Researcher: The target is a DUF7723 family protein from Treponema, possibly a single domain of it: MPQNEIEKIAAEAKFIIAGYSFSLNEENQIRVLNLENPTEAAVLTKDGDLLETTMDDAKLALVQSYYLKNKEFIEE

The starting design is a 72-residue minibinder: NPPRPLNEAEQREFAAEQLESMRSLNARLREFAKRVIARQFRQRFGEEGREYERRLLAGTDAEVIAILEALA

Backbone model:
């Protein structure tokens, strides 16, 4: 992933937790990106359910818990 | 209606999570992250949130880290 795309995703994030950005895509789903390792990514529903991921199970569970704790901040 | 402000324990946990972000991200990504983090402070820290936002946006990376360390 090009660096300028990573920076755009970071700038558009609704929140950043422990180096993971959480933003909305055009389909109103949650884009999760590890900003230091952008090959690690996930797409979640608004309820936090998995749609897609390149993360292992332990990392995904952690990221889902971060989202659920902070999901009230996803909408502005 | 904004979410309720974080209580003291929640503030420490939040600060620790943001500290992890600042320590792991490279300098260029930290500049973007600081803006997002500052907004989160405004949203989450009640009356003090606006002052935290101002300090975080005005601070160098070292100053931002020091603020987060004091809160964590």
């Amino acid at each position: 992933m090009p660096q300028n795309e990573i920076e755009k995703i970071a700038a558009e994030a609704k929140f950043i937790i422990a180096g993971y950005s959480f933003s909305l895509n055009e389909e109103n789903q949650i884009r999760v990106l590890n900003l230091e390792n952008p090959t690690e990514a996930a797409v979640l529903t608004k309820d936090g359910d998995l749609l897609e991921t390149t993360m292992d199970d332990a990392k995904l569970a952690l990221v889902q818990s971060y989202y659920l704790k902070n999901k009230e901040f996803i909408e502005e | 209606n904004p979410p309720r402000p974080l209580n003291e324990a929640e503030q420490r946990e939040f600060a620790a999570e943001q500290l992890e972000s600042m320590r792991s991200l490279n300098a260029r990504l930290r500049e973007f992250a600081k803006r997002v983090i500052a907004r989160q402070f405004r949203q989450r820290f009640g009356e003090e949130g606006r002052e935290y936002e101002r300090r975080l946006l005005a601070g160098t990376d070292a100053e931002v880290i020091a603020i987060l360390e004091a809160l964590a």

Where do they meet?

Modeller: Binder helices 1 and 2 lie against the target's K14–I17 strand, its A18–G19 and L35–E36 loops, and helical residues including I6, E7, A11, K69 and F73. All structures and changes in binding here are predictions, not measurements. Each candidate is built on, and compared with, the best design so far, the incumbent.

Researcher: Tell me what P3→N, L29→K and Q40→L do to affinity for the target.

Modeller: They lower predicted affinity sharply, leaving no reliable pose. Originally, binder P3 rests on target E72 and F73, binder L29 on target I6, E7 and L35, and binder Q40 hydrogen-bonds to the target's I16 backbone. Lysine brings charge to a largely greasy patch and leucine cannot make that bond, so either could contribute.

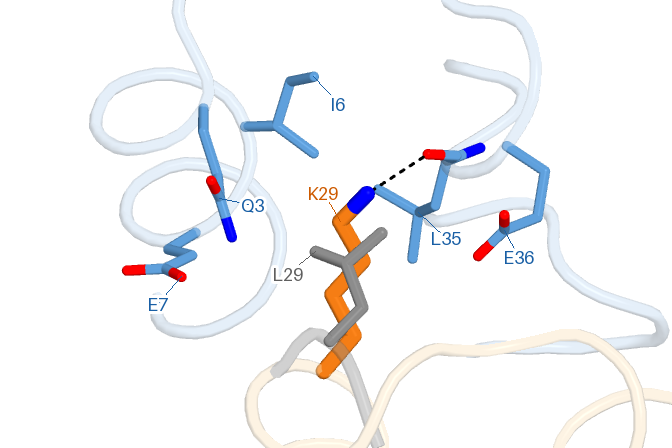
Binder L29→K, with the old side chain gray, the new one orange, and target Q3, I6, E7, L35 and E36 blue. In every panel, a dashed line is a polar contact in that particular model; the description keeps to bonds found in a majority of the models.

Researcher: Would you expect E13→P, R28→S and A33→P to loosen the binder's hold?

Modeller: Yes, the modelled hold loosens greatly, and the binder's placement becomes uncertain. Binder E13 and R28 originally form salt bridges with target K69 and E7, respectively. Both charges disappear, and the prolines may disrupt both helices.

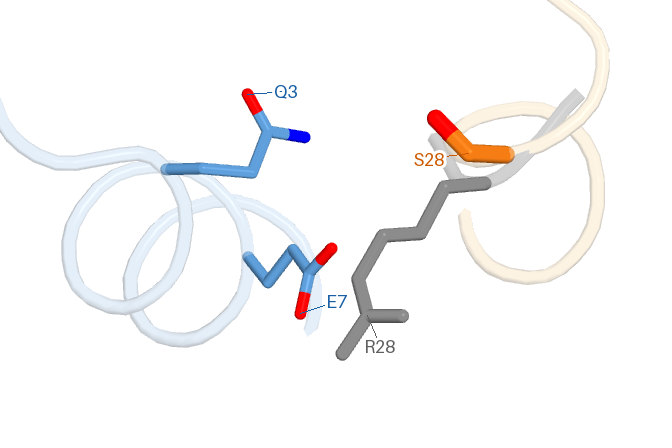
Binder R28→S beside target Q3 and E7.

Researcher: Might E17→Y, N26→F and R44→Q make this a weaker binder?

Modeller: Yes, far weaker in the prediction, with no dependable structure. Tyrosine cannot keep binder E17's salt bridge to target K69, and glutamine may not reach target N70 and F73 as binder R44 does. Binder N26 only grazes target Q3 to begin with.

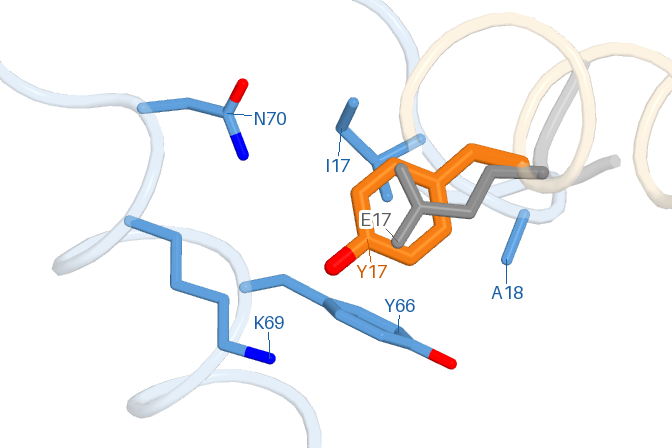
Binder E17→Y among target I17, A18, Y66, K69 and N70.

Researcher: If E17→D, V36→I and Q43→E go in, is the complex more or less stable?

Modeller: Less stable, as computed. The shorter binder D17 still touches target I17 but loses the bridge to target K69 and the backbone bond to target A18. Binder E43 sits near target E75, a like charge. Binder I36 adds contact with target A13, while binder Q40 loses its bond to the strand. These effects cannot be separated.

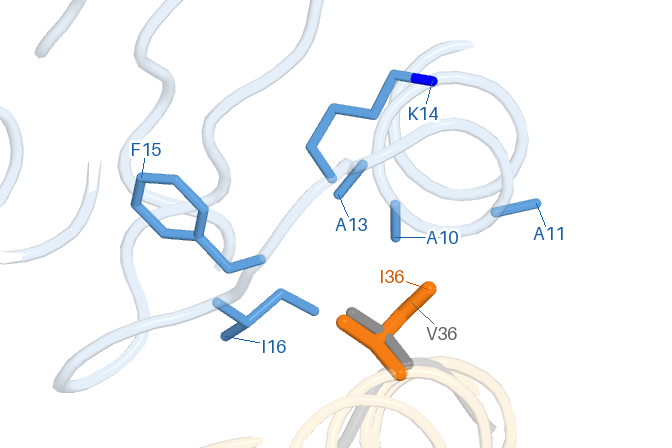
Binder V36→I near target A13, F15 and I16.

Researcher: Does V36→Y alone reduce affinity?

Modeller: Yes, predicted affinity falls steeply, and no convincing pose emerges. Binder V36, on helix 2, fits against target F15 and I16, where there is probably too little room for an aromatic ring.

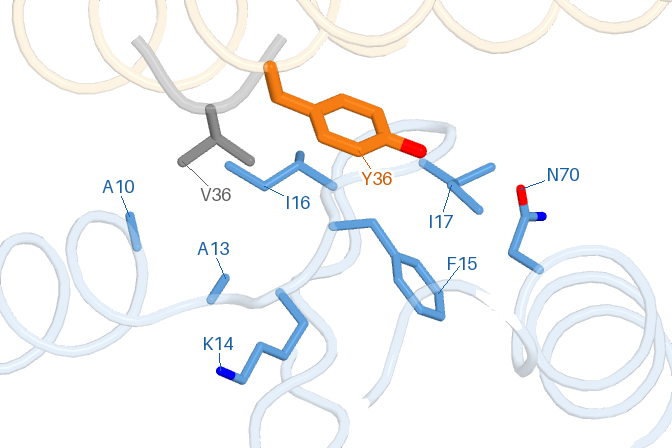
Binder V36→Y beside target K14, F15, I16 and I17.

Researcher: Tell me what Q43→Y does to affinity.

Modeller: It lowers predicted affinity. Binder Q43 lies against target F73, whereas tyrosine hardly touches it, and binder R39 loses its bond to the target's A13 backbone. New packing appears elsewhere but apparently does not compensate. A neighbouring ring is no guarantee of aromatic stacking.

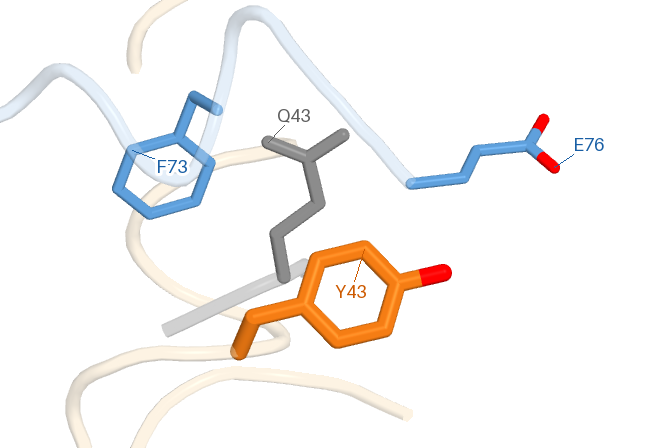
Binder Q43→Y beside target F73 and E76.

Researcher: Would you expect R44→N to loosen the hold?

Modeller: Yes, the modelled hold loosens greatly. Binder R44 hydrogen-bonds to target N70 and leans on target F73. Asparagine, probably too short, loses the bond and only brushes the ring. Binder Q40 also loses its bond to the target's I16 backbone.

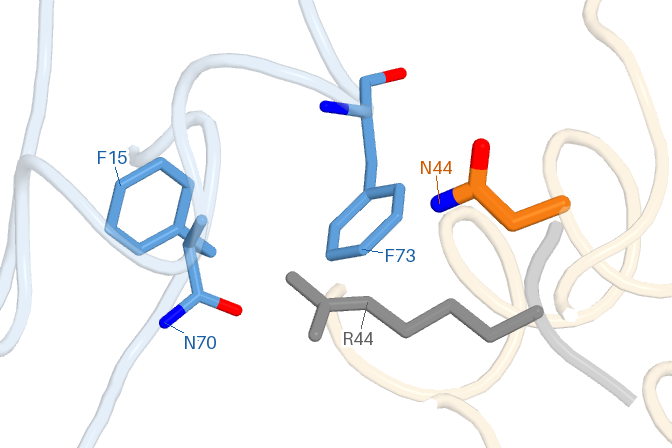
Binder R44→N near target F15, N70 and F73.

Researcher: I wonder whether S21→W, L25→K and V36→F make a weaker binder.

Modeller: Yes, a much weaker one is predicted, with no trustworthy placement. In the incumbent, binder S21 hydrogen-bonds to the backbone of target A18 and G19, and binder L25 covers target L35 and E36. The new rings may crowd the interface, and lysine may replace leucine's packing poorly.

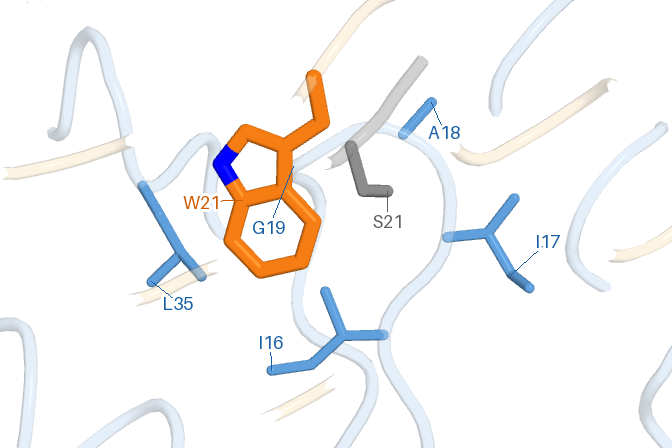
Binder S21→W near target I17, A18, G19 and L35.

Researcher: With F32→V, is the complex more or less stable?

Modeller: Far more stable, as modelled. On helix 2, phenylalanine contacts target E7 and A11, while valine contacts target A10 and A11. A compact hydrophobic side chain may let the helix settle better against these alanines. This candidate becomes the incumbent.

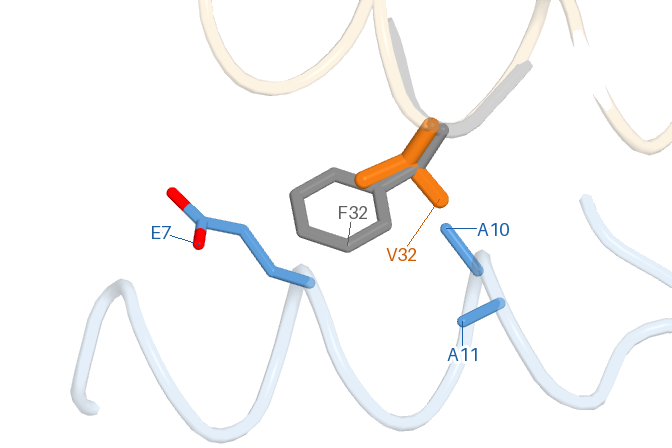
Binder F32→V facing target E7, A10 and A11.

Researcher: Do Q11→R, A27→G and E31→R reduce affinity?

Modeller: No, they raise predicted affinity, and all are carried forward. They sit in binder helix 1, the connecting loop and helix 2, respectively. None touches the target consistently before or after, so contacts do not explain the gain.

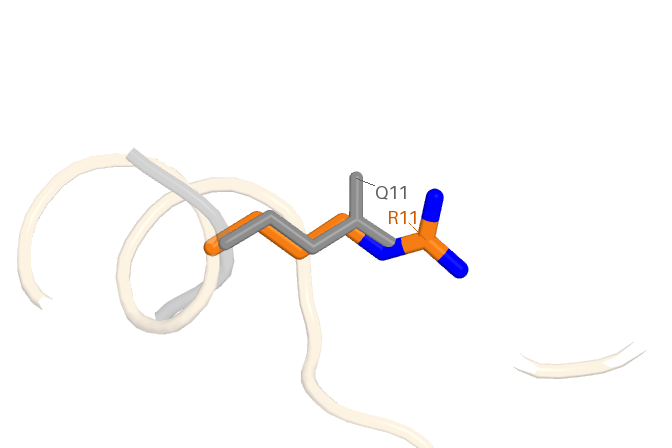
Binder Q11→R, with no target residue close enough to draw.

Researcher: Tell me what N26→S does to affinity.

Modeller: It leaves predicted affinity about the same, so the incumbent stays. Neither side chain at this binder loop position makes lasting contact with the target.

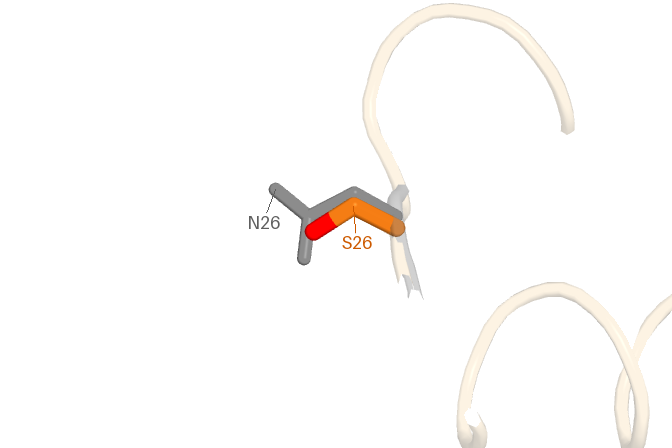
Binder N26→S, with no target residue near enough to show.

Researcher: Would you expect P5→Y, A9→E and Q18→E to loosen the hold?

Modeller: No, the computed hold tightens, making this the incumbent. Binder position 18, on helix 1, trades a hydrogen bond to the target's I16 backbone for packing against target I17. Binder positions 5 and 9 have no persistent target contact either way. No single mutation can take the credit.

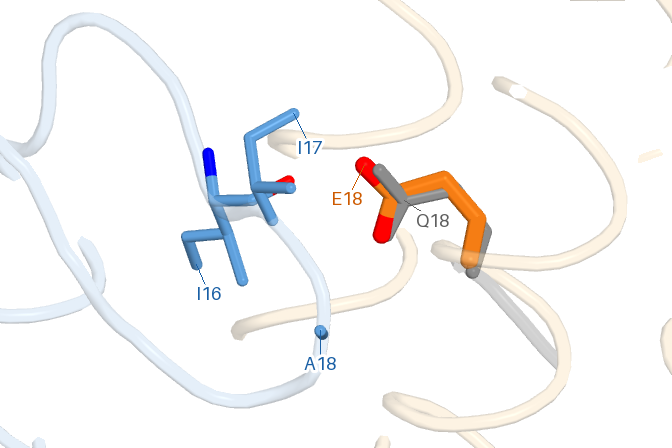
Binder Q18→E beside target I16, I17 and A18.

Researcher: Might E20→V, L25→Y and A33→R make the binder weaker?

Modeller: Yes, far weaker by prediction, and its position is unresolved. In the incumbent, binder E20 meets target A18, binder L25 meets target L35 and E36, and binder A33 skims target I16. The larger tyrosine and arginine may not fit there.

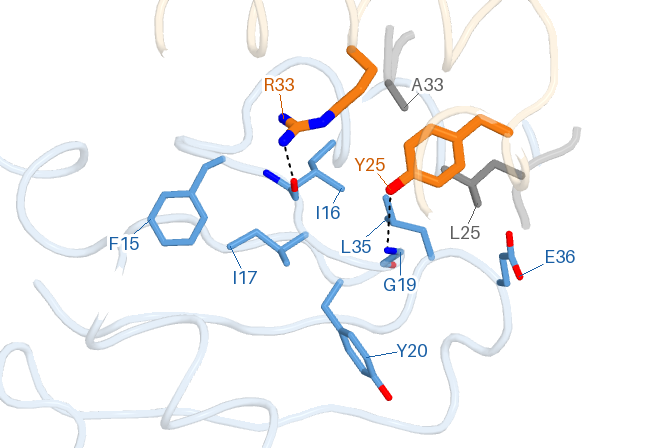
Binder L25→Y and A33→R near target I16, G19, L35 and E36.

Researcher: If R4→Q, S24→Y and L29→H go in, is the complex more or less stable?

Modeller: Much less stable, as computed. Binder R4's salt bridge to target E72 disappears. Binder Y24 gains a hydrogen bond to target N34. Binder H29 bonds to target Q3, E36 and the L35 backbone, but loses leucine's packing on target E7 and L35. The added polar bonds apparently cannot repay these losses.

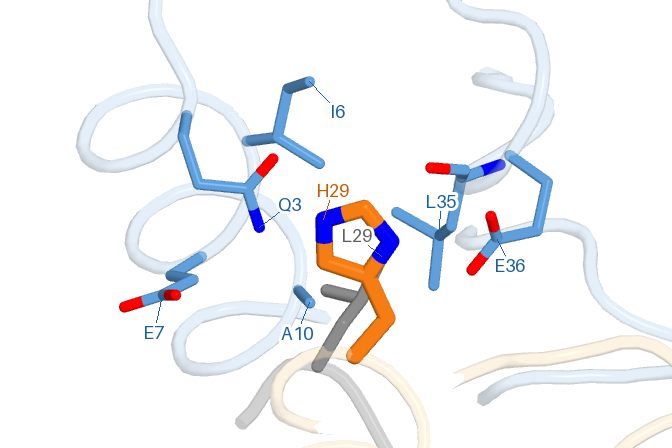
Binder L29→H among target Q3, I6, E7, L35 and E36.

Researcher: Do R4→V, L6→A and S21→I reduce affinity?

Modeller: Yes, predicted affinity drops sharply. The binder's opening loop lets go of target E72 and F73. Binder I21 touches target A18 and G19 without serine's hydrogen bonds, and binder E17 loses its contacts with target I17, A18 and K69, perhaps because the added bulk shifts helix 1.

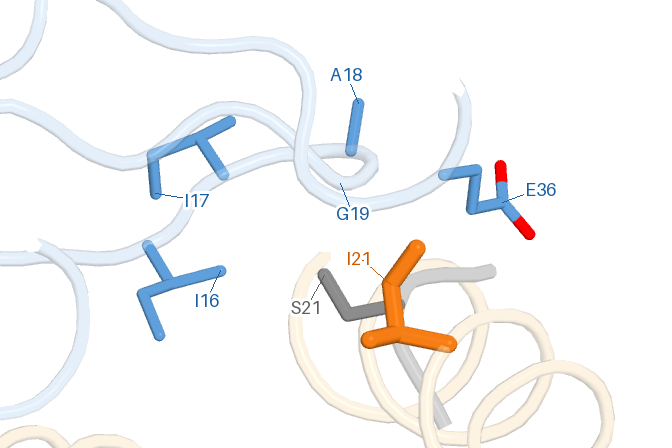
Binder S21→I near target I17, A18 and G19.

Researcher: Tell me what E18→T, L29→Q and V36→I do to affinity.

Modeller: They lower predicted affinity greatly. Binder T18 loses contact with target I17, and binder Q29 exchanges leucine's packing for a bond to the target's L35 backbone. Binder I36 keeps its contacts and adds target A11. Lost packing is a plausible cause, though no mutation is isolated.

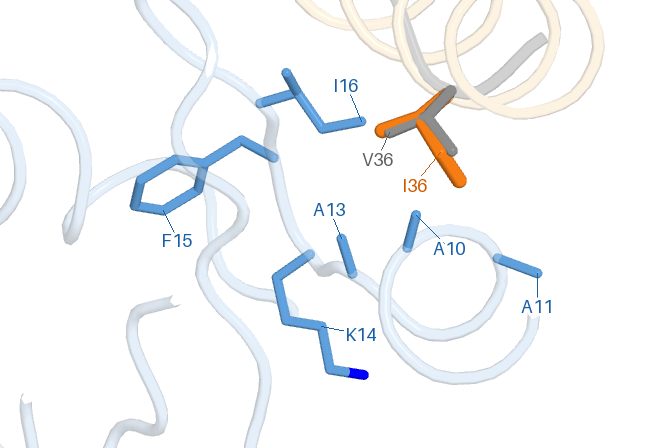
Binder V36→I near target A11, F15 and I16.

Researcher: Which design is best overall?

Modeller: The one carrying P5→Y, A9→E, Q11→R, Q18→E, A27→G, E31→R and F32→V, predicted to bind far better than the start: NPPRYLNEEERREFAAEELESMRSLNGRLRRVAKRVIARQFRQRFGEEGREYERRLLAGTDAEVIAILEALA

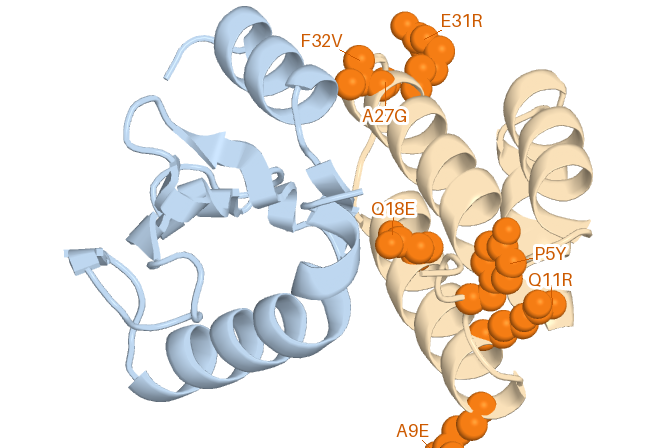
The final complex, with the target pale blue, the binder pale orange and side chains that differ from the start as orange spheres.

Researcher: What does this target want from a binder?

Modeller: The predictions favor compact hydrophobic side chains on helix 2: binder V32 against target A10 and A11, and binder V36 against target F15 and I16. They also favor binder R44 reaching target N70 and F73. Single mutations support each of these.

Combined mutations suggest, less firmly, keeping binder L25 and L29 around target L35, a small hydrogen-bond donor at binder 21, and salt bridges from binder R4 to target E72, binder E13 and E17 to target K69, and binder R28 to target E7. Binder R39 and Q40 supply hydrogen bonds to the target's backbone in the modelled interface.

The predictions argue against aromatic rings at binder 32, 36 and 43 and a short side chain at 44. More tentatively, they discourage polar replacements at binder 29, bulk at 21 and prolines within the helices.